The target was a RidA family protein from Streptomyces narbonensis, and the sequence used may represent one domain of it. Its binding site combined a proline-containing loop near the N-terminus with a neighboring helical surface and part of a strand. The binder was a nanobody, with residues numbered sequentially along each chain rather than by an antibody scheme.

Target sequence: MTAKISRINPDQLHPTPGYHHITVVEAGRTAYLAGQCPLDRSGALVGQGSLDAQIGQVVANALAALAAVNARPQHVVRSVIYVRSDDRGDLGLVWNRLTTSALGPAFTSASTLLGVAQLGFAGQLVEVDLTVALPD

Starting nanobody sequence: QVQLAESGGGLVQPGGSLRLSCSASGGTDGFNVIGWYRQAPGKQRELVASIYNAEEPYTNYADSVKGRFTISRDNVEKRVYLEMNNLKPEDTAVYYCNAWRGFDMYWGQGTQVTVSS

Modelled complex:
């Protein structure tokens, strides 16, 4: 049995660009993924200086992490997206690329998008933190 | 400038059907979410249906229209459609196309749907 997930946008709250204001999860197992970073299997940064290339690697890594727990993007119930940038244009680009990627369904639940001054790995421009309601 | 245009509204009897269409200057494939909202006189604008521009598109429907309305994308025509079946007087409203590119939101001008005998 797949965990039951409800996505709710109350009429009192603003329209959204794909996420829902509220995600409700019925009882079940929850996986907290570490923030997915644009590193390859060896730990090397993929796409130095390229936001687009780094988004691609983060998507691939997030999909691999989901597969490791037998989950798919639609099972994501919370996401936080960190972008190293003070440019709103970069934030919009990241959102558009994530939501139109194979990971896209992950961003229909509750979500937060932030511009930040720094991320942990040298040269890192993007990080995606996912919480998953595991299917049975 | 992004311009959204709706078409397909009109007068229809209860139980009838209409298909709304939404187009955008430059096509609809540049938006991450496209949806339909409606507003009846004296009421707040409410979501009717939305569709996500992803490899496996996700759709969302208001409870009041589930099973009667279907949202879809046509990648050839670069349009988003709302098929409305088994229409009821309560579906009478101005229907607005709504679309997002990143965090920029766009609205169409609206098309009237009237369900009356």
């Amino acid at each position: 049995m797949t965990a039951k997930i409800s996505r709710i946008n109350p009429d009192q709250l603003h329209p959204t660009p794909g996420y829902h204001h509220i995600t409700v999860v019925e009882a079940g197992r929850t996986a907290y993924l570490a923030g997915q970073c644009p590193l390859d299997r060896s730990g090397a940064l993929v796409g130095q200086g390229s936001l687009d290339a780094q988004i691609g690697q983060v998507v691939a890594n997030a999909l691999a992490a989901l597969a490791a727990v037998n989950a798919r993007p639609q099972h994501v119930v919370r996401s936080v997206i960190y972008v190293r940038s003070d440019d709103r244009g970069d934030l919009g680009l990241v959102w558009n690329r994530l939501t139109t990627s194979a990971l896209g369904p992950a961003f229909t639940s509750a979500s937060t998008l932030l511009g930040v001054a720094q991320l942990g790995f040298a040269g890192q421009l993007v990080e995606v933190d996912l919480t998953v309601a595991l299917p049975d | 400038q992004v311009q959204l245009a709706e078409s397909g509204g009109g007068l229809v009897q209860p139980g009838g059907s209409l298909r709304l269409s939404c187009s955008a200057s430059g096509g609809t494939d540049g938006f991450n979410v496209i949806g339909w909202y409606r507003q009846a006189p004296g009421k707040q604008r409410e979501l009717v249906a939305s569709i996500y521009n992803a490899e496996e598109p996700y759709t969302n429907y208001a409870d009041s229209v589930k099973g009667r309305f279907t949202i879809s994308r046509d990648n050839v025509e670069k349009r988003v459609y709302l098929e409305m079946n088994n229409l009821k007087p309560e579906d009478t409203a101005v229907y607005y196309c709504n679309a997002w590119r990143g965090f920029d939101m766009y609205w169409g001008q609206g098309t009237q749907v009237t369900v009356s005998s």

All structures and binding effects were computed rather than measured, and they may be mistaken.

In the starting model, the target loop from Pro15 to Gly18 met the nanobody's Asn32 and Val33 (CDR1), Tyr37 (framework), Tyr52 (CDR2), and Trp100, Phe103 and Met105 (CDR3). CDR2 also lay against the target's helical residues Thr100 and Thr108, while the nanobody's Asp104 formed a salt bridge with target Arg88. Every mutation below was made in the nanobody, and each variant was compared with the baseline, the best design up to that point.

## Variant 1: Trp100→Arg

Trp100→Arg, in CDR3, was predicted to be strongly deleterious. The tryptophan had packed against target Pro15, Thr16 and Pro17 and hydrogen-bonded to the Thr16 backbone. With arginine, no reliable binding arrangement emerged. Proline rings pair well with aromatic faces, for which a flexible, charged chain was probably a poor substitute.

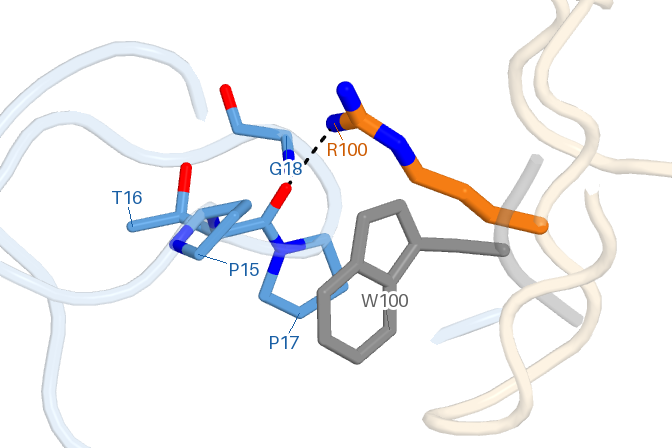
Trp100→Arg beside target Pro15 to Gly18, with the old side chain in gray, the new one in orange and target residues in blue. Only one of the repeated predictions is pictured each time, with dashes for its possible hydrogen bonds; only those that persist from model to model count as bonds in the text.

## Variant 2: Tyr52→Arg

Tyr52→Arg left predicted binding essentially unchanged. The CDR2 tyrosine had rested on target Gly18 and Thr108 and hydrogen-bonded to the Gly18 backbone. Arginine kept the Gly18 interactions, packed against target Thr99 and Phe107, and bonded to the backbone of target Gly104 and Phe107. Its length and hydrogen-bond donors apparently compensated for the ring without surpassing it, and Tyr52 was retained.

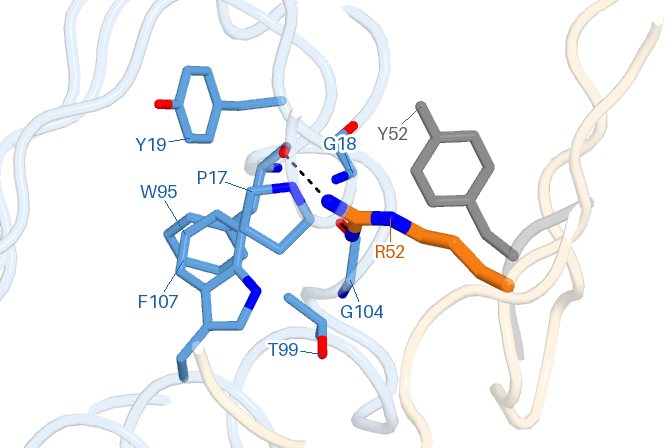
Tyr52→Arg among target residues including Gly18, Thr99, Gly104 and Phe107.

## Variant 3: Phe103→Tyr

Phe103→Tyr was predicted to be beneficial and was carried forward. Both CDR3 side chains packed against target Pro17, Trp95 and Leu113, a hydrophobic patch where loop, helix and strand met. The added hydroxyl formed no identified hydrogen bond, so the contacts did not explain the gain.

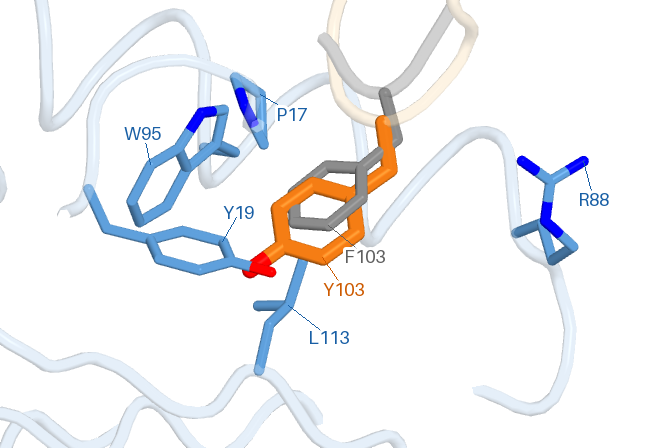
Phe103→Tyr with target Pro17, Tyr19, Arg88, Trp95 and Leu113.

## Variant 4: Tyr58→Ser/Tyr103→Ala

The calculation strongly disfavored Tyr58→Ser/Tyr103→Ala. Tyr58, in CDR2, had lain against target Thr108, and Tyr103 had covered the hydrophobic patch. Without these rings the nanobody could not be placed with confidence. The small replacements presumably left too little surface for packing, although their separate effects were unresolved.

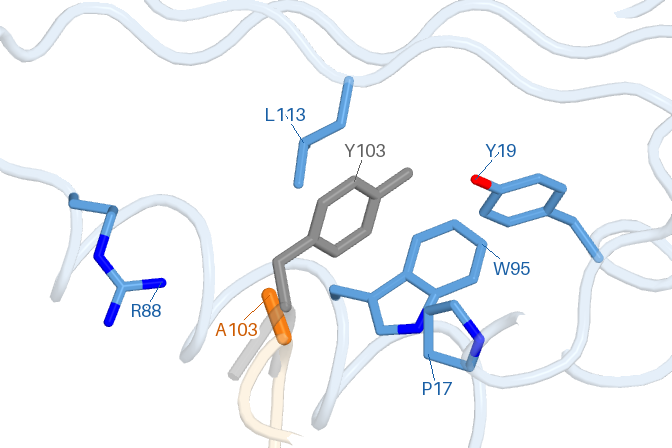
Tyr103→Ala near target Pro17, Trp95 and Leu113.

## Variant 5: Asn32→Phe/Tyr103→Asn

Predicted binding was greatly reduced by Asn32→Phe/Tyr103→Asn. Asn32 had hydrogen-bonded to the backbone of target Pro17 and rested against target Asn96. Phenylalanine instead packed on target Gly18, Thr99, Gly104, Phe107 and Thr108, while Asn103 only grazed the region around target Leu113. The nanobody's Val33 gained target Gly18, but its Tyr58 lost target Thr108. The new packing apparently could not offset the missing hydrogen bond and the vacated patch.

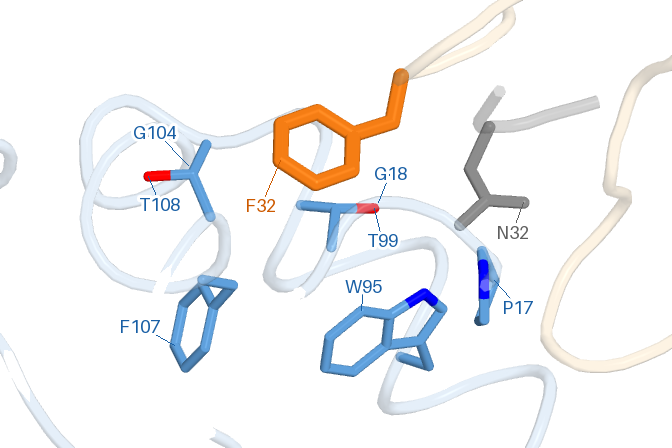
Asn32→Phe among target residues including Pro17, Gly18, Thr99 and Phe107.

## Variant 6: Asn32→Gln/Tyr103→Glu

Asn32→Gln/Tyr103→Glu was also predicted to be highly deleterious, and it yielded no dependable model of the complex. Glutamine preserved the amide that had bonded to target Pro17 but extended its reach. Glutamate replaced the ring on the hydrophobic patch with a charge that would be costly to bury. The latter seemed the likelier cause, but neither mutation was tested alone.

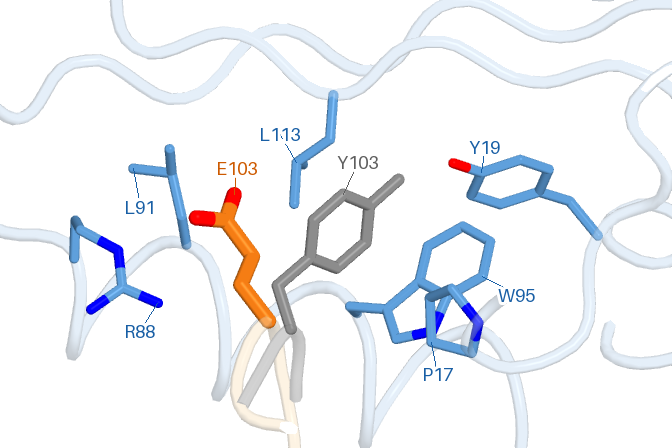
Tyr103→Glu, overlaid on the earlier design's pose, near target Pro17, Trp95 and Leu113.

## Variant 7: Asn32→Leu

On its own, Asn32→Leu reduced predicted binding. Leucine packed against target Trp95 and Thr99, but the hydrogen bond to the target's Pro17 backbone disappeared, as did packing of the nanobody's Val33 on that proline. Because the two side chains are similar in size, the result suggested that the polar link to the loop was worth more than added nonpolar contact with the helix.

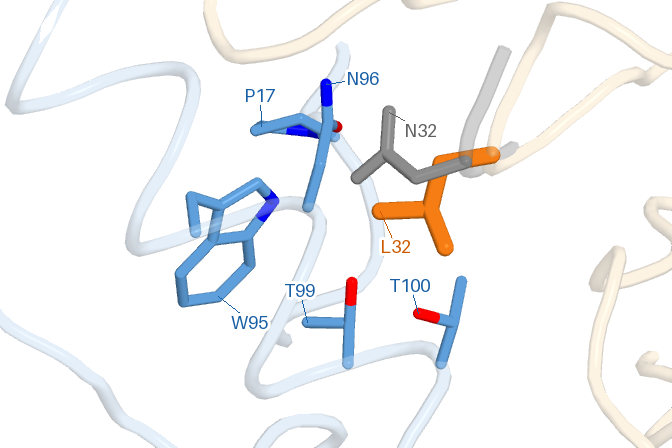
Asn32→Leu with target Pro17, Trp95, Asn96, Thr99 and Thr100.

## Variant 8: Glu55→Ala/Glu56→Asn

Glu55→Ala/Glu56→Asn was favored by the calculation and became the baseline. Neither CDR2 glutamate had made persistent contact with the target. Ala55 now packed on target Thr100, and Asn56 on target Gly104 and Pro105. The nanobody's Asn53 gained a hydrogen bond to the backbone of target Thr99, against which its Asn32 also packed. Meanwhile, its Val33 left target Pro17, and its Glu46 no longer lay near the like-charged target Asp11.

Shorter, uncharged side chains plausibly let CDR2 settle against this surface, where a carboxylate would shed water without finding a positive partner. The gain could be assigned only to the pair.

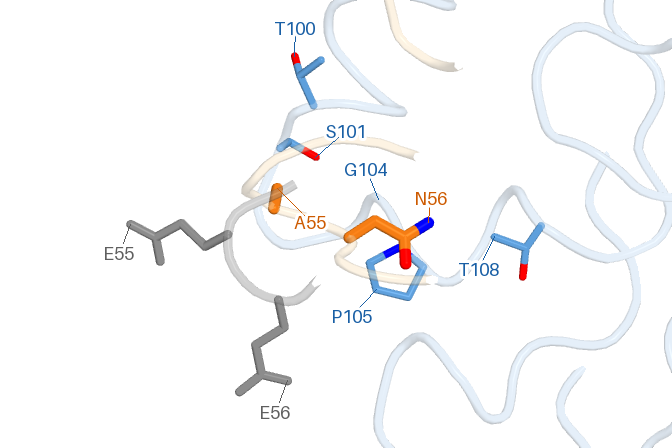
Glu55→Ala/Glu56→Asn near target Thr100, Ser101, Gly104 and Pro105, with the old binder overlaid on the new pose.

## Variant 9: Trp100→Tyr

Trp100→Tyr was predicted to be deleterious. Like tryptophan, tyrosine packed on target Pro15, Thr16 and Pro17 and bonded to the Thr16 backbone, and it added a bond to the Pro15 backbone. The nanobody's Val33 regained target Pro17, whereas its Asn32 lost target Thr99. These exchanges did not clearly account for the decline, and Trp100 stayed in the baseline.

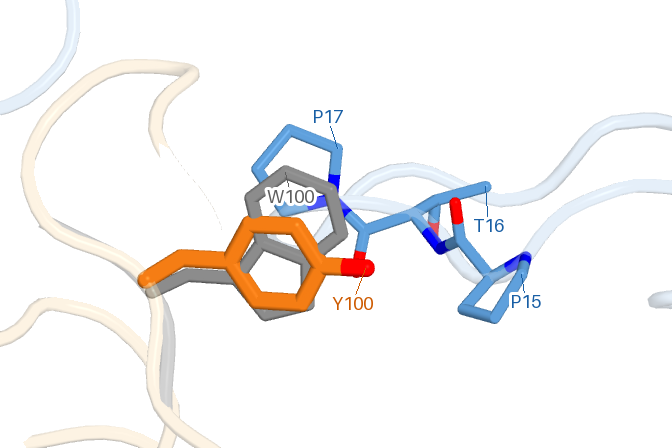
Trp100→Tyr against target Pro15, Thr16 and Pro17.

## Variant 10: Arg101→Lys

Arg101→Lys was predicted to be neutral and was not adopted. Either CDR3 side chain only brushed target Asn96. Exchanging one long, positive residue for another at the margin of the interface probably altered little.

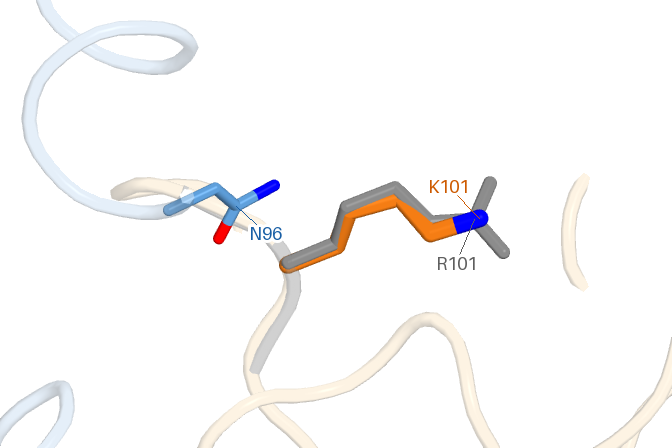
Arg101→Lys near target Asn96.

## Variant 11: Thr28→Phe/Trp100→Tyr

With Thr28→Phe/Trp100→Tyr, predicted binding was reduced. Position 28, in CDR1, had no lasting target contact before or after mutation. Tyr100 still packed along target Pro15 to Pro17, bonding to the backbone of Pro15 rather than Thr16. The outcome resembled that of Trp100→Tyr alone, with no sign that the extra ring compensated.

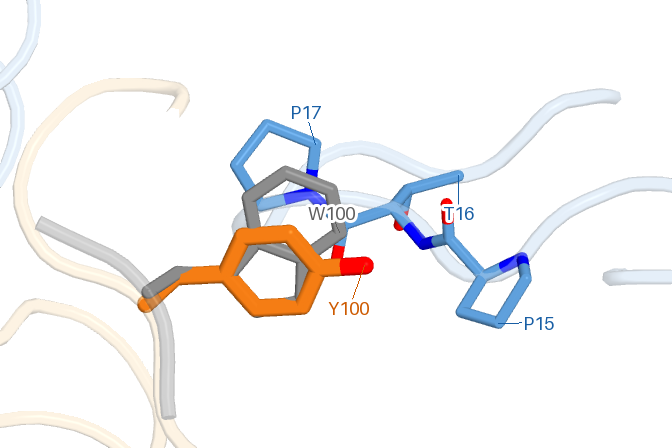
The Trp100→Tyr mutation of this variant beside target Pro15, Thr16 and Pro17.

## Variant 12: Tyr58→Arg/Tyr103→Asp

Tyr58→Arg/Tyr103→Asp was heavily disfavored by the calculation, which found no credible placement for the nanobody. In this baseline, Tyr58 only skimmed target Gln74 and Thr108, whereas Tyr103 remained seated on target Pro17, Trp95 and Leu113. A short, charged aspartate on that nonpolar surface was therefore the more plausible cause, though Arg58 may have contributed.

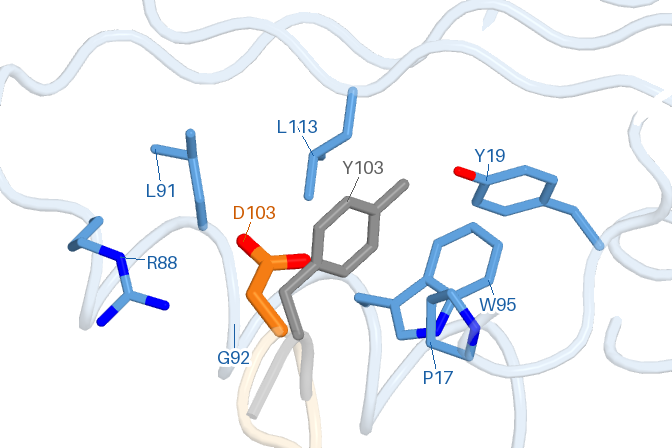
Tyr103→Asp, overlaid on the earlier design's pose, near target Pro17, Trp95 and Leu113.

## Variant 13: Tyr52→Asp/Asp104→Thr

Tyr52→Asp/Asp104→Thr lowered predicted binding. Asp52 lost the tyrosine's packing and hydrogen bond at target Gly18 and scarcely reached target Thr108. Neutral Thr104 could not maintain the salt bridge to target Arg88. The nanobody's Asn32 and Asn53 also lost their contacts with target Thr99, and its Asn56 left target Pro105. New interactions of its Val33, Tyr58 and Asn60 with target Pro17, Arg7 and His20, respectively, suggested a shift away from the helical surface. Either mutation could have been responsible.

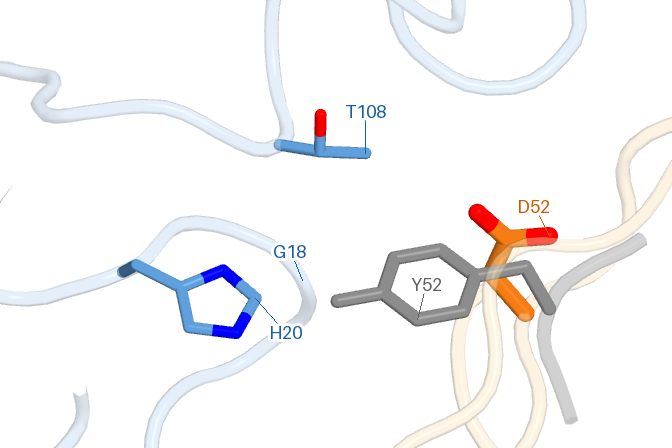
Tyr52→Asp with target Gly18, His20 and Thr108.

## Variant 14: Ile34→Val

Predicted binding was unchanged by Ile34→Val, and isoleucine was kept. Neither residue at this CDR1 position engaged the target consistently, so trimming a methyl group presumably left the interface undisturbed.

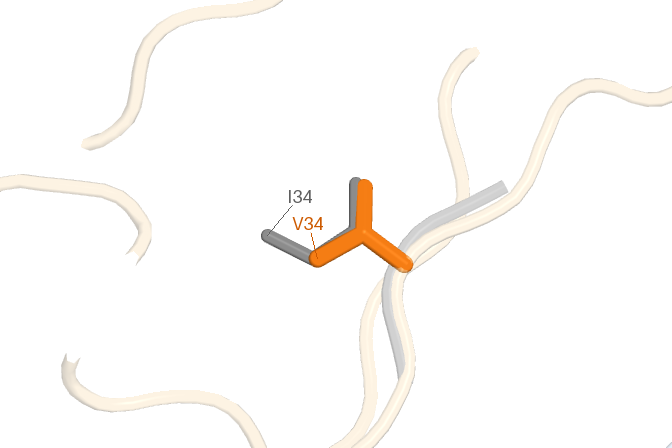
Ile34→Val, with no target residue close enough to be drawn.

## Variant 15: Ala54→Pro/Trp100→Tyr

Ala54→Pro/Trp100→Tyr improved predicted binding, and both mutations entered the baseline. Position 54, in CDR2, made no stable target contact as either residue. Tyr100 packed along target Pro15 to Pro17, bonding to the backbone of Pro15 in place of Thr16. The nanobody's Val33 gained packing on target Pro17 and Gly18. However, its Asn32 lost target Thr99, its Tyr52 lost the bond to target Gly18, and its Glu46 again approached target Asp11.

Since Trp100→Tyr alone had been disfavored on the same baseline, Pro54 evidently made the difference. Proline restricts the backbone and may have held CDR2 in a suitable conformation. Its effect alongside Trp100 was not tested.

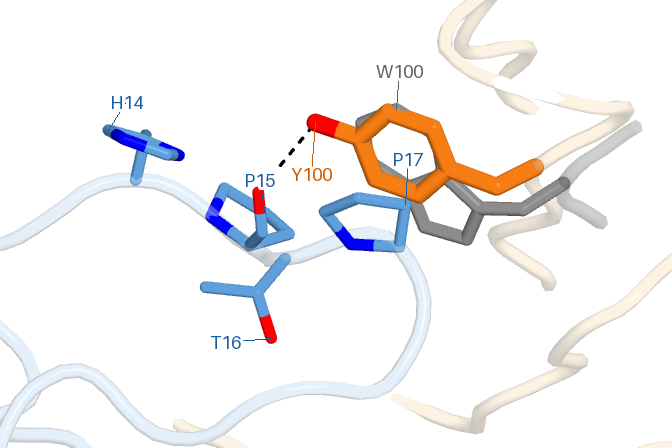
The Trp100→Tyr mutation of this variant with target His14, Pro15, Thr16 and Pro17.

## Variant 16: Asn56→Glu/Tyr103→Leu

Asn56→Glu/Tyr103→Leu was predicted to be strongly deleterious. Asn56 had by now formed hydrogen bonds to the backbone of target Thr99 and Ser101, whereas glutamate kept only the packing on target Pro105. Leu103 retained target Trp95 and Leu113 and added Leu91 and Gly92, but no longer reached Pro17. The nanobody's Tyr52 also lost its packing on target Thr99 and its bond to the target's Gly104 backbone. Both mutations were plausible causes, since glutamate lacks the amide's hydrogen-bond donor and leucine lacks the ring's reach.

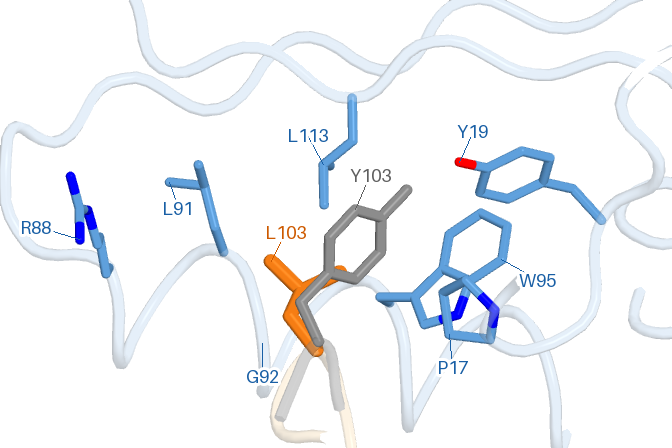
Tyr103→Leu among target residues including Pro17, Leu91, Gly92, Trp95 and Leu113.

## Variant 17: Tyr100→Phe

Tyr100→Phe was predicted to be neutral, so tyrosine remained. Phenylalanine preserved the packing on target Pro15, Thr16 and Pro17 without the hydrogen bond to Pro15, and the nanobody's Tyr103 gained contact with target Tyr19. The ring thus appeared to matter more than its hydroxyl.

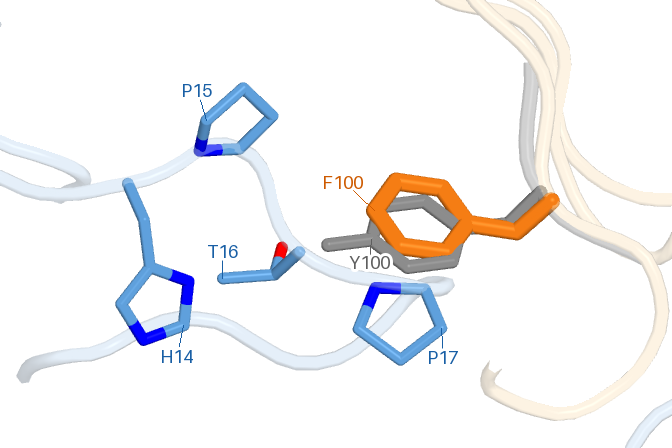
Tyr100→Phe beside target His14, Pro15, Thr16 and Pro17.

## Requirements of the site

The best design was variant 15, which carried Ala54→Pro/Glu55→Ala/Glu56→Asn/Trp100→Tyr/Phe103→Tyr. Its interface was modelled with confidence, and its predicted binding was greatly improved over the starting nanobody.

Final nanobody sequence: QVQLAESGGGLVQPGGSLRLSCSASGGTDGFNVIGWYRQAPGKQRELVASIYNPANPYTNYADSVKGRFTISRDNVEKRVYLEMNNLKPEDTAVYYCNAYRGYDMYWGQGTQVTVSS

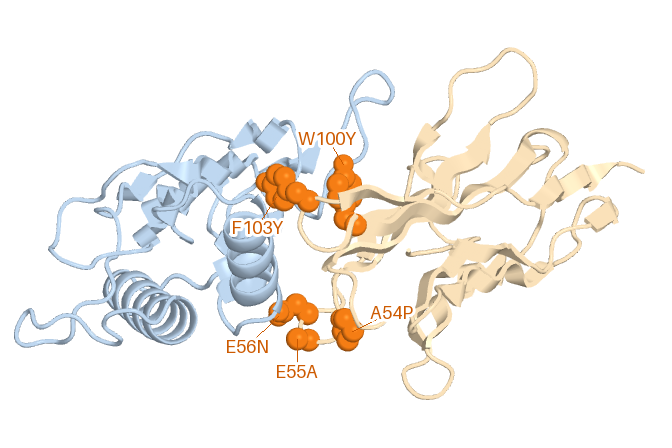
The final complex, with the target in pale blue, the nanobody in pale orange and the side chains that differ from the start as orange spheres.

The predictions favored an aromatic side chain at each of the nanobody's positions 100 and 103. At position 100, a ring lay along target Pro15 to Pro17: tryptophan was preferred to tyrosine before Pro54 was introduced, and tyrosine and phenylalanine were comparable afterward. At position 103, tyrosine was preferred to phenylalanine for spanning target Pro17, Trp95 and Leu113. The nanobody's Val33, Tyr37, Met105 and Trp107 supplied further packing on the target loop but were never varied.

Around these rings, the calculations favored side chains able to hydrogen-bond to the target backbone, namely asparagine at nanobody position 32 and a long donor, tyrosine or arginine, at 52. Against target Thr99 to Pro105, they favored a compact, uncharged CDR2 tip of Pro54, Ala55 and Asn56. The salt bridge from nanobody Asp104 to target Arg88 persisted in the final design, although its value was never isolated. Conservative changes at nanobody positions 34 and 101 made no appreciable difference.

The predictions argued against arginine at nanobody position 100 and leucine at 32. On the evidence of paired mutations only, they also discouraged acidic residues at 52, 55 and 56, and the loss of the aromatic ring at 103, which accompanied a large predicted decline in every case.